# Nanobody contacts on a surface-adhesin protein E-like domain

Target, a surface-adhesin protein E-like domain-containing protein from Cyanophyceae: MKKFLQLLTISCLLSVAPAARAVEWVQVVVNQVGDKFFVDRDTLDPKGNGDIVWFWEHREFLQPNNAFLEEDIGQPLYAVTVYRSVDCTNYSERQRQIIAYDREKRVIRRFNYGDTGRLYRPMNGSSSAQVLEYVCKQVSQ

Starting nanobody: QVQLVESGGGLVQAGGSLRLSCAASGFTFSRHPMYWYRQAPGKEREWVAAIITFFGSTEYADSVKGRFTISRDNAKNTVYLQMNSLKPEDTAVYYCYVFVRRDYWGQGTQVTVSA

Predicted complex (target, then binder):
């Protein structure tokens, strides 16, 4: 009796149809404060024999994280979509464009830094570093 | 090679409508934000509309909000600007724009709105 009911439950839970949402963006990591980090696997754009990779990242903040931006946007920041490049030989990265969102997923501000974006090197073991490791591993395969 | 080609411009009377198209190639179209800009004679180029990737959000300059609609057809690699309730001050060359490692602009299409 219970095994039959468990099989029905498992079958219902496992019958999730593939959705375009799951294919387009990969959740790479959730940090210790509950922020989610996604990569658009389809935009991985390797250059320089794969040493430099351009890609889109999306971050969702569980609590507002205005410290992510250098500029004051005058309201709480709940998410960002970031066009960035990483040097896979040393894991330095540059943010090229940032799209900032409010709690209702409306765009607050867009930033186009291009080549003037700040150069970062994330701490080893950080969620930012895990995203770069994921990206660099995907293109090396 | 990234290429953007606008079309659909022309002469229209105030209160009329036009639909602009921008055919795009040389990049993963569905994954990049797409933008419309315009430049009136003697003025700076100004942003008009954007269509964003992650949430699919659209955004508009205040001067066109409620009158213009940006959309995209990923099967045709084409972004559109539906322009309704046109005014003489909408007269400009309209440009399609994308950033894929660098800025890319189309050649522009002229829109002229007569009183």
């Amino acid at each position: 009796m219970k095994k039959f009911l468990q099989l029905l439950t498992i079958s219902c839970l496992l019958s999730v149809a593939p959705a375009a949402r799951a294919v387009e963006w990969v959740q790479v990591v959730v940090n210790q404060v509950g922020d989610k980090f996604f990569v658009d696997r389809d935009t991985l754009d390797p250059k320089g024999n794969g040493d430099i990779v351009w890609f889109w990242e999306h971050r969702e903040f569980l609590q507002p994280n205005n410290a992510f931006l250098e500029e004051d946007i005058g309201q709480p920041l709940y998410a960002v979509t970031v066009y960035r490049s990483v040097d896979c030989t040393n894991y330095s990265e540059r943010q090229r464009q940032i799209i900032a969102y409010d709690r209702e997923k409306r765009v607050i501000r867009r930033f186009n830094y291009g080549d003037t974006g700040r150069l970062y090197r994330p701490m080893n073991g950080s969620s930012s570093a895990q995203v770069l490791e994921y990206v660099c591993k995907q293109v090396s395969q | 090679q990234v290429q953007l080609v606008e079309s659909g411009g022309g002469l229209v009377q105030a209160g009329g409508s036009l639909r602009l198209s921008c055919a795009a190639s040389g990049f993963t179209f569905s994954r990049h934000p797409m933008y419309w800009y315009r430049q009136a004679p003697g003025k700076e180029r100004e942003w008009v509309a954007a269509i964003i990737t992650f949430f699919g959000s659209t955004e508009y300059a205040d001067s066109v909000k409620g009158r213009f609609t940006i959309s995209r057809d990923n099967a045709k690699n084409t972004v559109y600007l539906q322009m309704n309730s046109l005014k003489p001050e909408d007269t400009a060359v309209y440009y399609c724009y994308v950033f894929v490692r660098r800025d890319y602009w189309g050649q522009g299409t002229q829109v002229t709105v007569s009183a």

The site lies mainly on target strands, which present aromatic and aliphatic side chains (W56, H58, Y83, I99, Y101), acidic residues (D40, D45, E60) and the basic R110. All three nanobody CDRs reach it. Residues are numbered sequentially along each chain, without an antibody numbering scheme.

All structures and binding effects come from computational prediction, not measurement. Each candidate is compared with its parent, the best design up to that point, and all changes are in the binder.

## CDR1 and the tip of CDR2

R31H/F55Y is predicted to strengthen binding. In CDR1, R31 formed salt bridges with target E24, D40 and D42; H31 gives these up and rests against target V23, while binder T28 picks up target T43 and D45. In CDR2, Y55 keeps the phenylalanine's contacts with target H58, Y101 and K105 and adds hydrogen bonds to H58 and E60. The original salt bridges thus appear dispensable, although neither change can be credited alone. This candidate becomes the parent.

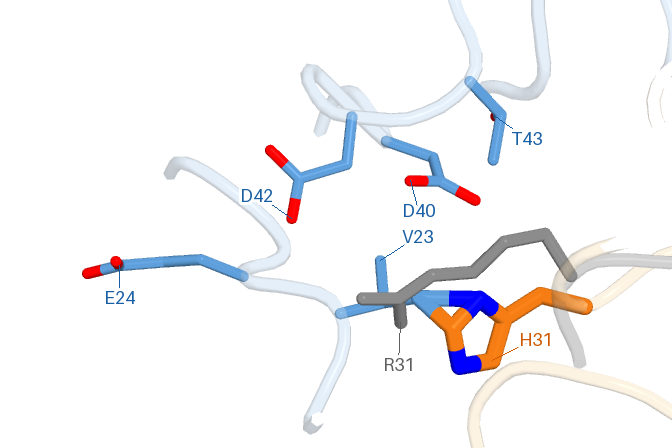
R31H near target V23, E24, D40 and D42, with the old side chain gray, the new one orange and target residues blue. Throughout, dashed lines are the polar contacts of just the one model drawn; the description keeps to bonds found in a majority of the models.

S30G/F54V brings a large predicted gain. Position 30 of CDR1 only grazes the target before and after. In CDR2, V54 retains target W25 and H58 and exchanges F38 for T81. Binder H31 now reaches target D40, D42 and T43, while T28 loses its new contacts. A smaller side chain and a more flexible backbone may let the loops settle closer. Both changes are carried forward.

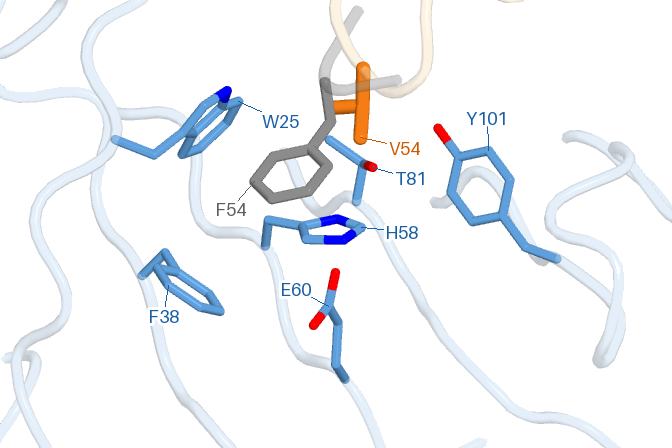
F54V beside target W25, F38, H58 and T81.

## CDR2 and CDR3 on the target strands

For I52F/R101K, the prediction is stronger binding. I52 in CDR2 touched target I99, and the larger phenylalanine also covers V107 and R110, a surface suited to a flat, nonpolar ring. In CDR3, K101 preserves the arginine's salt bridge with target D45 and contact with W54, but no longer sits near the like-charged K47. Either effect could help, and this design is the new parent.

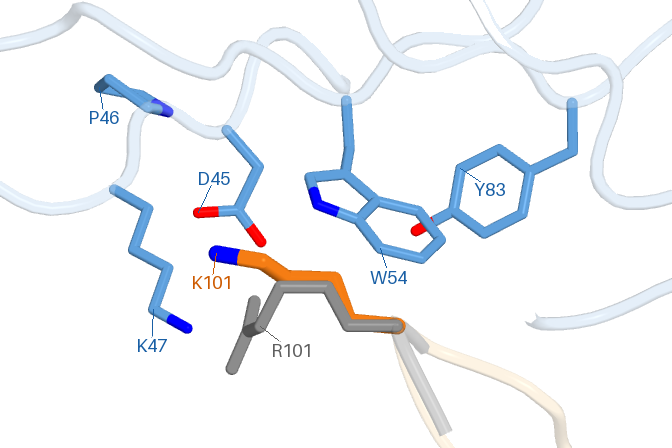
R101K near target D45, K47, W54 and Y83.

G30S/Y55T is predicted to weaken binding greatly and is dropped. It restores the CDR1 serine and removes the ring that lay against target H58, Y101 and K105. Threonine is probably too short to fill that space, but the complex is too uncertain for its contacts to be read.

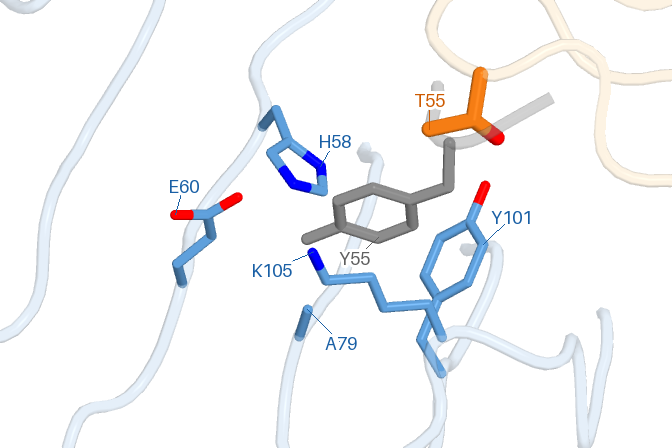
Y55T laid onto the parent's pose, near target H58, E60, Y101 and K105.

Y55F/K101R leaves predicted binding essentially unchanged, so the parent is retained. F55 loses the hydrogen bonds to target H58 and E60 but keeps the ring contacts and adds A79. R101 maintains the salt bridge to target D45 and again approaches K47. Unless the changes offset each other, the ring at binder position 55 matters more than its hydroxyl, and either basic residue serves at 101.

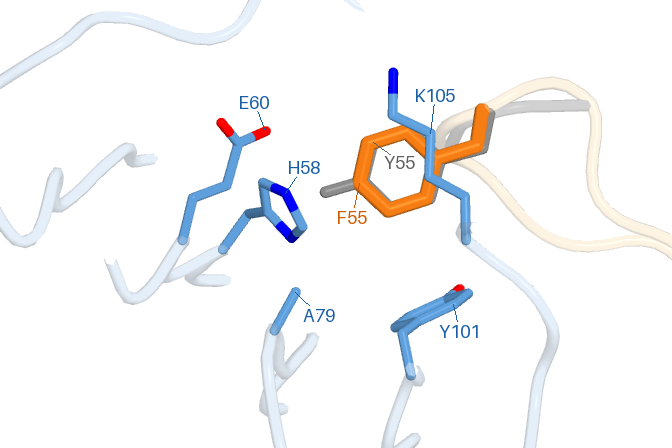
Y55F among target H58, E60, A79, Y101 and K105.

## CDR1, CDR3 and the target's aromatic residues

Predicted binding falls sharply with H31Y/K101N. Y31 reaches target W25 and W56 but loses D42 and a hydrogen bond to the R21 backbone. Neutral N101 still touches target W54 but cannot form the salt bridge to D45. The binder shifts, and its H32 no longer hydrogen-bonds to target W56. Added bulk, lost charge or both may be responsible, and neither change is kept.

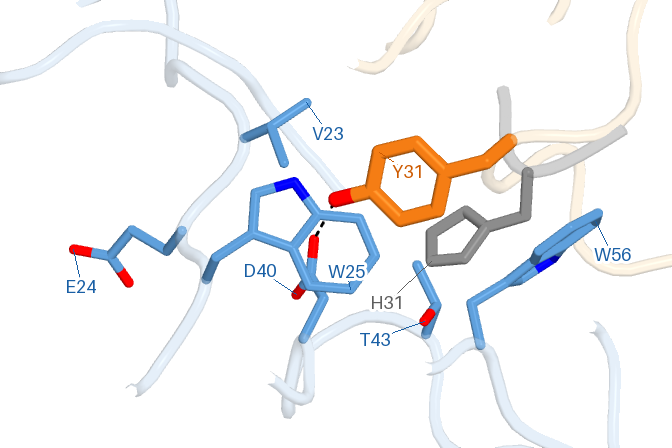
H31Y near target V23, W25, D40 and W56, with the old binder laid onto the new pose.

Y35W/Y97V is predicted to weaken binding and is set aside. W35 in CDR1 contacts target R110 as the tyrosine did, but binder W47 and F52 lose that arginine, suggesting that the larger ring disturbs their arrangement. In CDR3, valine gives up the tyrosine's marginal contact with target Q97 and N112.

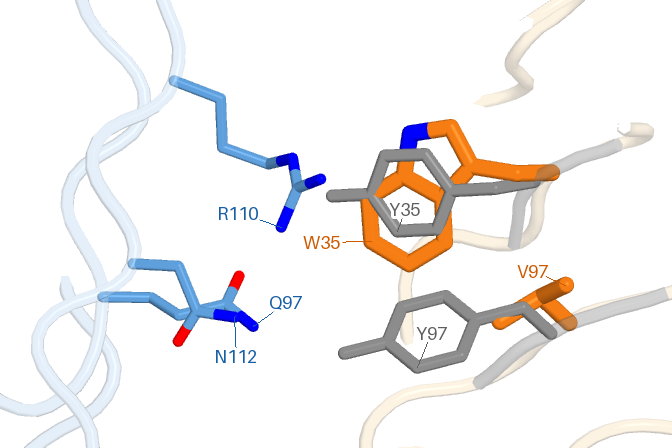
Y35W/Y97V near target Q97, R110 and N112.

A large predicted loss follows P33L/Y35P, both in CDR1. P33 sat against target W56 and I99, whereas leucine contacts R110, which P35 does not reach. The hydrogen bond from binder H32 to target W56 also disappears. Moving a rigid proline plausibly distorts the loop, and the parent stands.

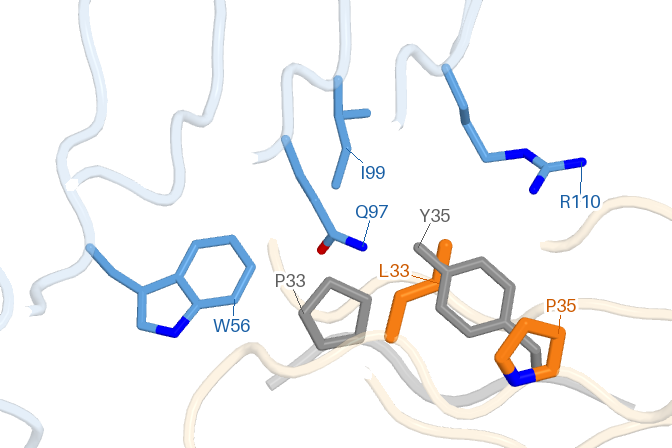
P33L/Y35P near target W56, I99 and R110.

Y55S/K101A is expected to bind far more weakly and is discarded. It removes both the ring beside target H58 and the charge that paired with target D45. No reliable binding arrangement emerges, so the two losses cannot be weighed separately.

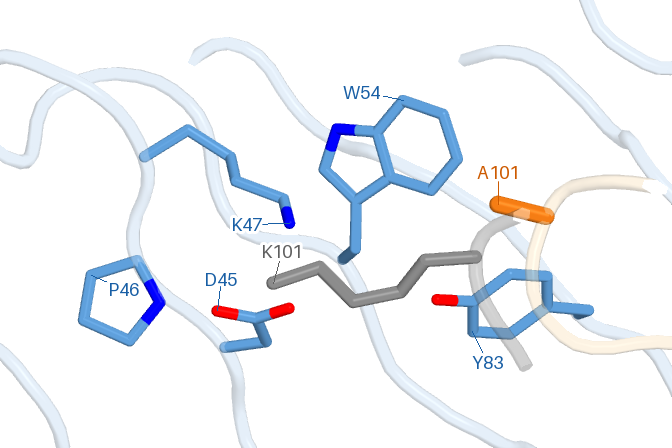
K101A near target D45, K47, W54 and Y83.

With P33H/F99Y, predicted binding weakens, and the parent is kept. H33 still meets target W56 and I99, and Y99 in CDR3 still meets target Y83 and Q97. The contacts do not explain the result, though both changes add polar groups to nonpolar side chains.

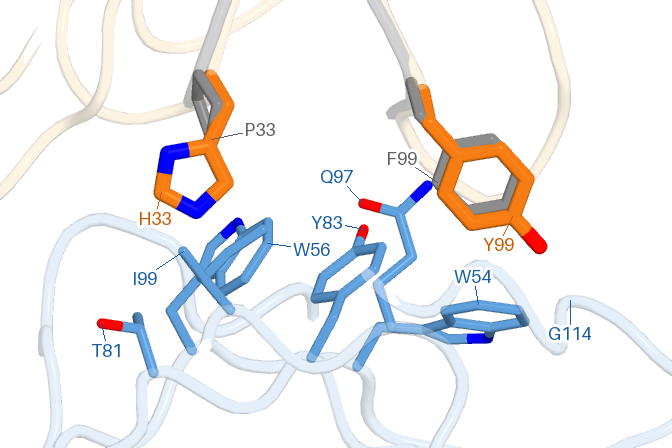
P33H/F99Y near target W56, Y83, Q97 and I99.

## The CDR2 rings and neighbouring loops

F52L/Y55H is predicted to weaken binding substantially and is not adopted. Leucine replaces the ring spanning target I99, V107 and R110, while histidine offers a smaller, more polar ring to target H58, Y101 and K105. Reduced coverage is a possible cause, but the placement of this candidate is unreliable.

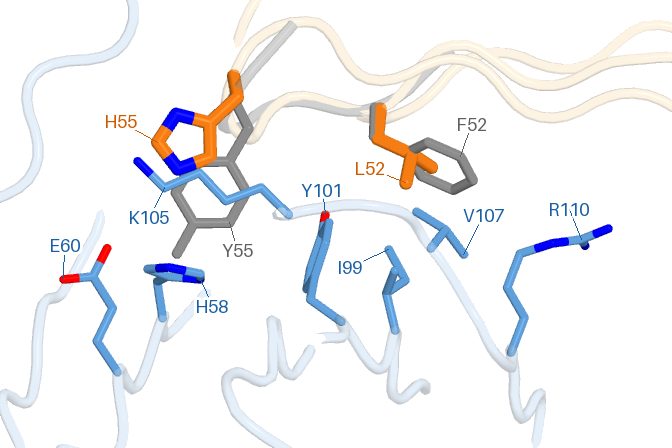
F52L/Y55H laid onto the parent's pose, near target H58, I99, Y101, V107 and R110.

G30Y/Y55F also produces a steep predicted decline and is dropped. Where glycine skimmed target V23, Y30 lies against R21, A22 and V23. F55 keeps its ring contacts without the hydrogen bonds, while binder K101 loses some contact with target D45. Because Y55F was tolerated alongside K101R, bulk at position 30 is the likelier cause, despite the added contacts.

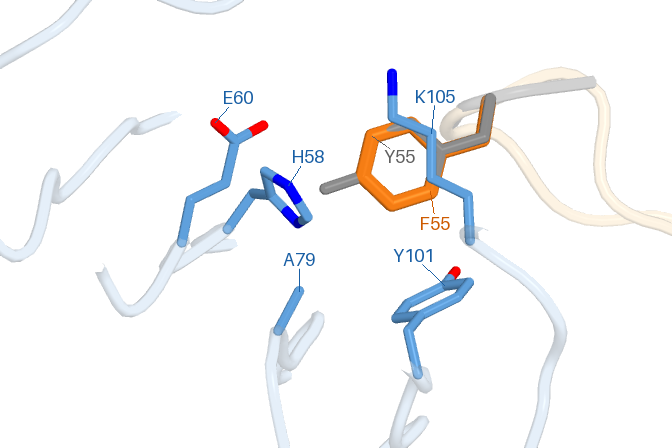
Y55F beside target H58, E60, Y101 and K105.

The prediction for Y55L/S57D is much weaker binding, leaving the parent in place. Leucine removes the aromatic face at position 55, and aspartate replaces a CDR2 serine that hydrogen-bonded to the backbone of target K105. Aspartate cannot normally donate a hydrogen bond, but the modelled complex is too uncertain to show whether this matters.

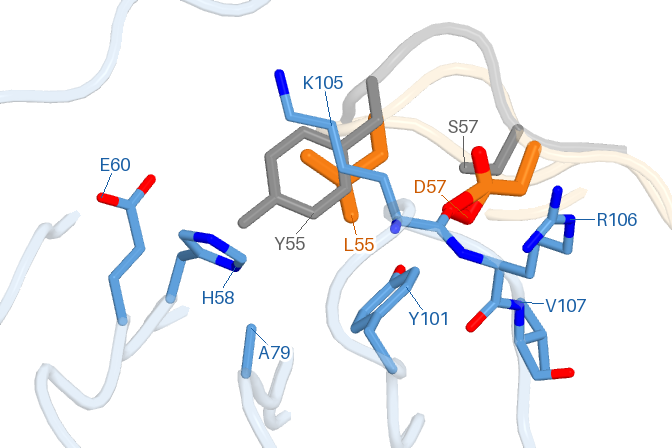
Y55L/S57D near target H58, Y101, K105 and V107.

## CDR3 with CDR1 and CDR2

G30Y/F99Y weakens predicted binding severely and is not kept. It enlarges the glycine near target V23 and adds a hydroxyl to the ring against target Y83 and Q97. No dependable pose results, though each change has also appeared in another candidate with a predicted loss.

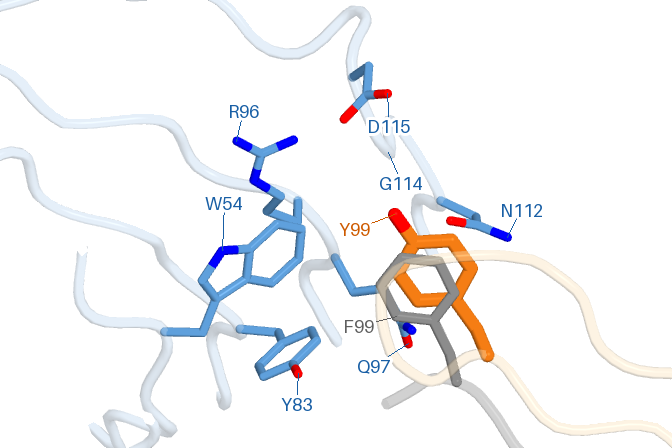
F99Y near target Y83, Q97, N112 and G114.

V54W/F99R is likewise predicted to bind much more weakly. The tryptophan gains target F38 and hydrogen bonds to H58 and E60, but loses Y101. R99 leaves target Y83 for N112 and bonds to the Q97 backbone, while binder K101 loses its backbone hydrogen bond to target Y83. The new bonds apparently fail to compensate for the disturbed fit, and both changes are dropped.

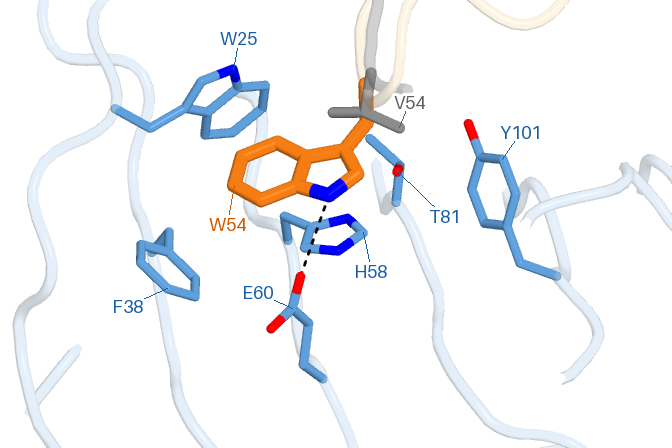
V54W among target W25, F38, H58, E60 and Y101.

F99Y/V100D, both in CDR3, gives a large predicted loss and is set aside. Y99 trades target Y83 for N112 and a hydrogen bond to the Q97 backbone. D100, like the valine, only brushes target Y83, so its charge has no evident partner. The binder shifts, and its H31 leaves target V23, D42 and T43 for W25 and W56.

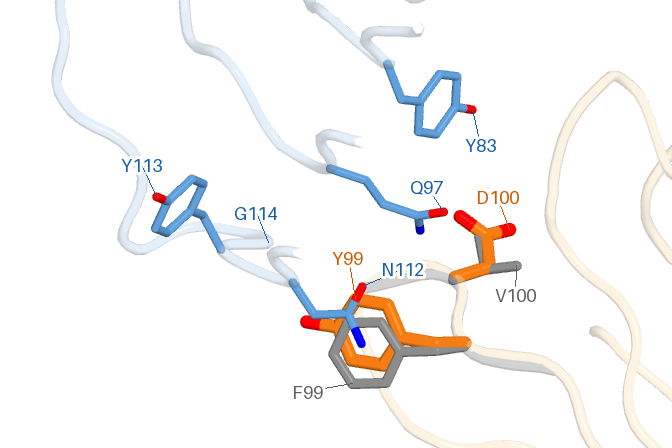
F99Y/V100D near target Y83, Q97 and N112, with the old binder laid onto the new pose.

## The surface around target K105 and R110

Y55H/F99Y is expected to weaken binding greatly, and the parent remains. H55 retains target K105 but loses H58, E60 and Y101, suggesting that histidine cannot fill the tyrosine's place. Y99 keeps target Y83 and Q97 and adds G114, while binder W47 and F52 lose target R110.

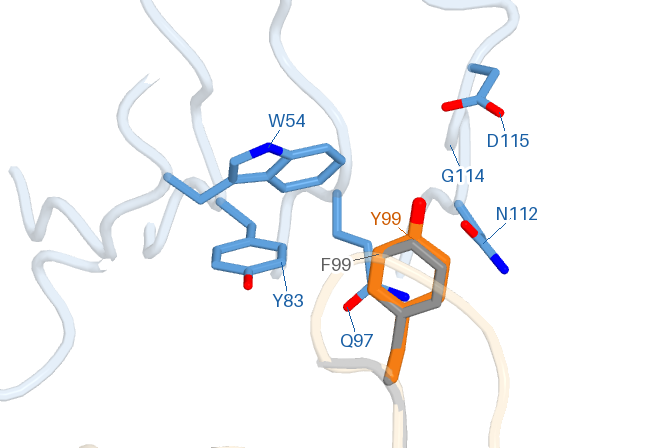
F99Y beside target Y83, Q97 and G114.

Predicted binding drops steeply with F52Y/S57Y, which is not carried forward. Y52 preserves the contacts with target I99, V107 and R110 and adds a hydrogen bond to R110. Y57 moves its hydrogen bond from the backbone of target K105 to that of E104, and lies against K105 and R106. These contacts offer no clear reason for the decline.

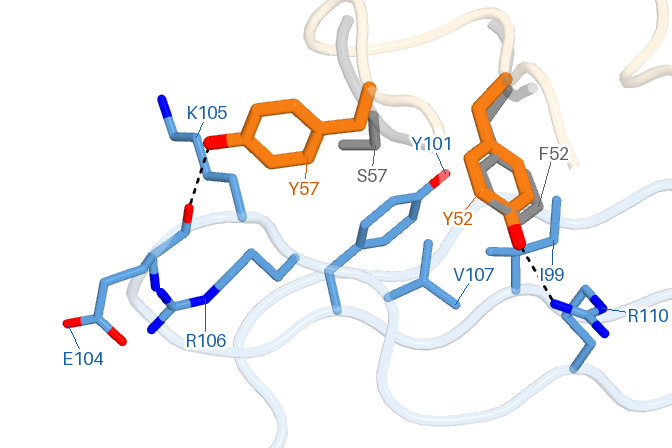
F52Y/S57Y near target I99, E104, K105, R106 and R110.

## The final design and the target's preferences

The best design carries S30G/R31H/I52F/F54V/F55Y/R101K. Its interface is modelled with confidence, and it is predicted to bind far more strongly than the starting nanobody.

Final nanobody: QVQLVESGGGLVQAGGSLRLSCAASGFTFGHHPMYWYRQAPGKEREWVAAIFTVYGSTEYADSVKGRFTISRDNAKNTVYLQMNSLKPEDTAVYYCYVFVKRDYWGQGTQVTVSA

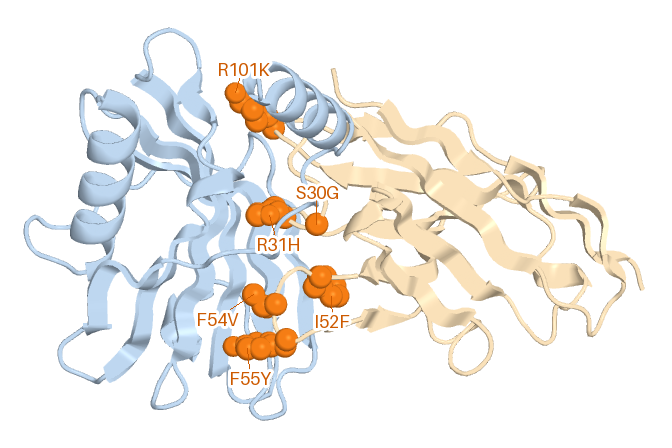
The final complex, with the target pale blue, the binder pale orange and side chains that differ from the start shown as orange spheres.

Because every candidate pairs changes, preferences at single positions are inferences. In CDR2, the predictions favor phenylalanine at 52 over target I99, V107 and R110, compact valine at 54 beside target W25 and H58, and tyrosine or phenylalanine at 55 against target H58, Y101 and K105. Serine at 57 supplies a hydrogen bond to the target backbone.

In CDR1, they favor glycine at 30 and histidine at 31, next to target V23 and D40, with binder H32 and P33 against target W56. Binder Y35, W47 and E59 gather around target R110. In CDR3, they favor phenylalanine at 99 against target Y83 and Q97, and lysine or arginine at 101 to pair with target D45.

On the binder, the predictions argue against bulky rings at 30 or 54, smaller or nonaromatic residues at 55, replacement of P33, polar additions at 99 and loss of the charge at 101. Extra contacts and hydrogen bonds often accompany weaker predicted binding here, so preserving the fit of all three loops appears to matter more than adding interactions.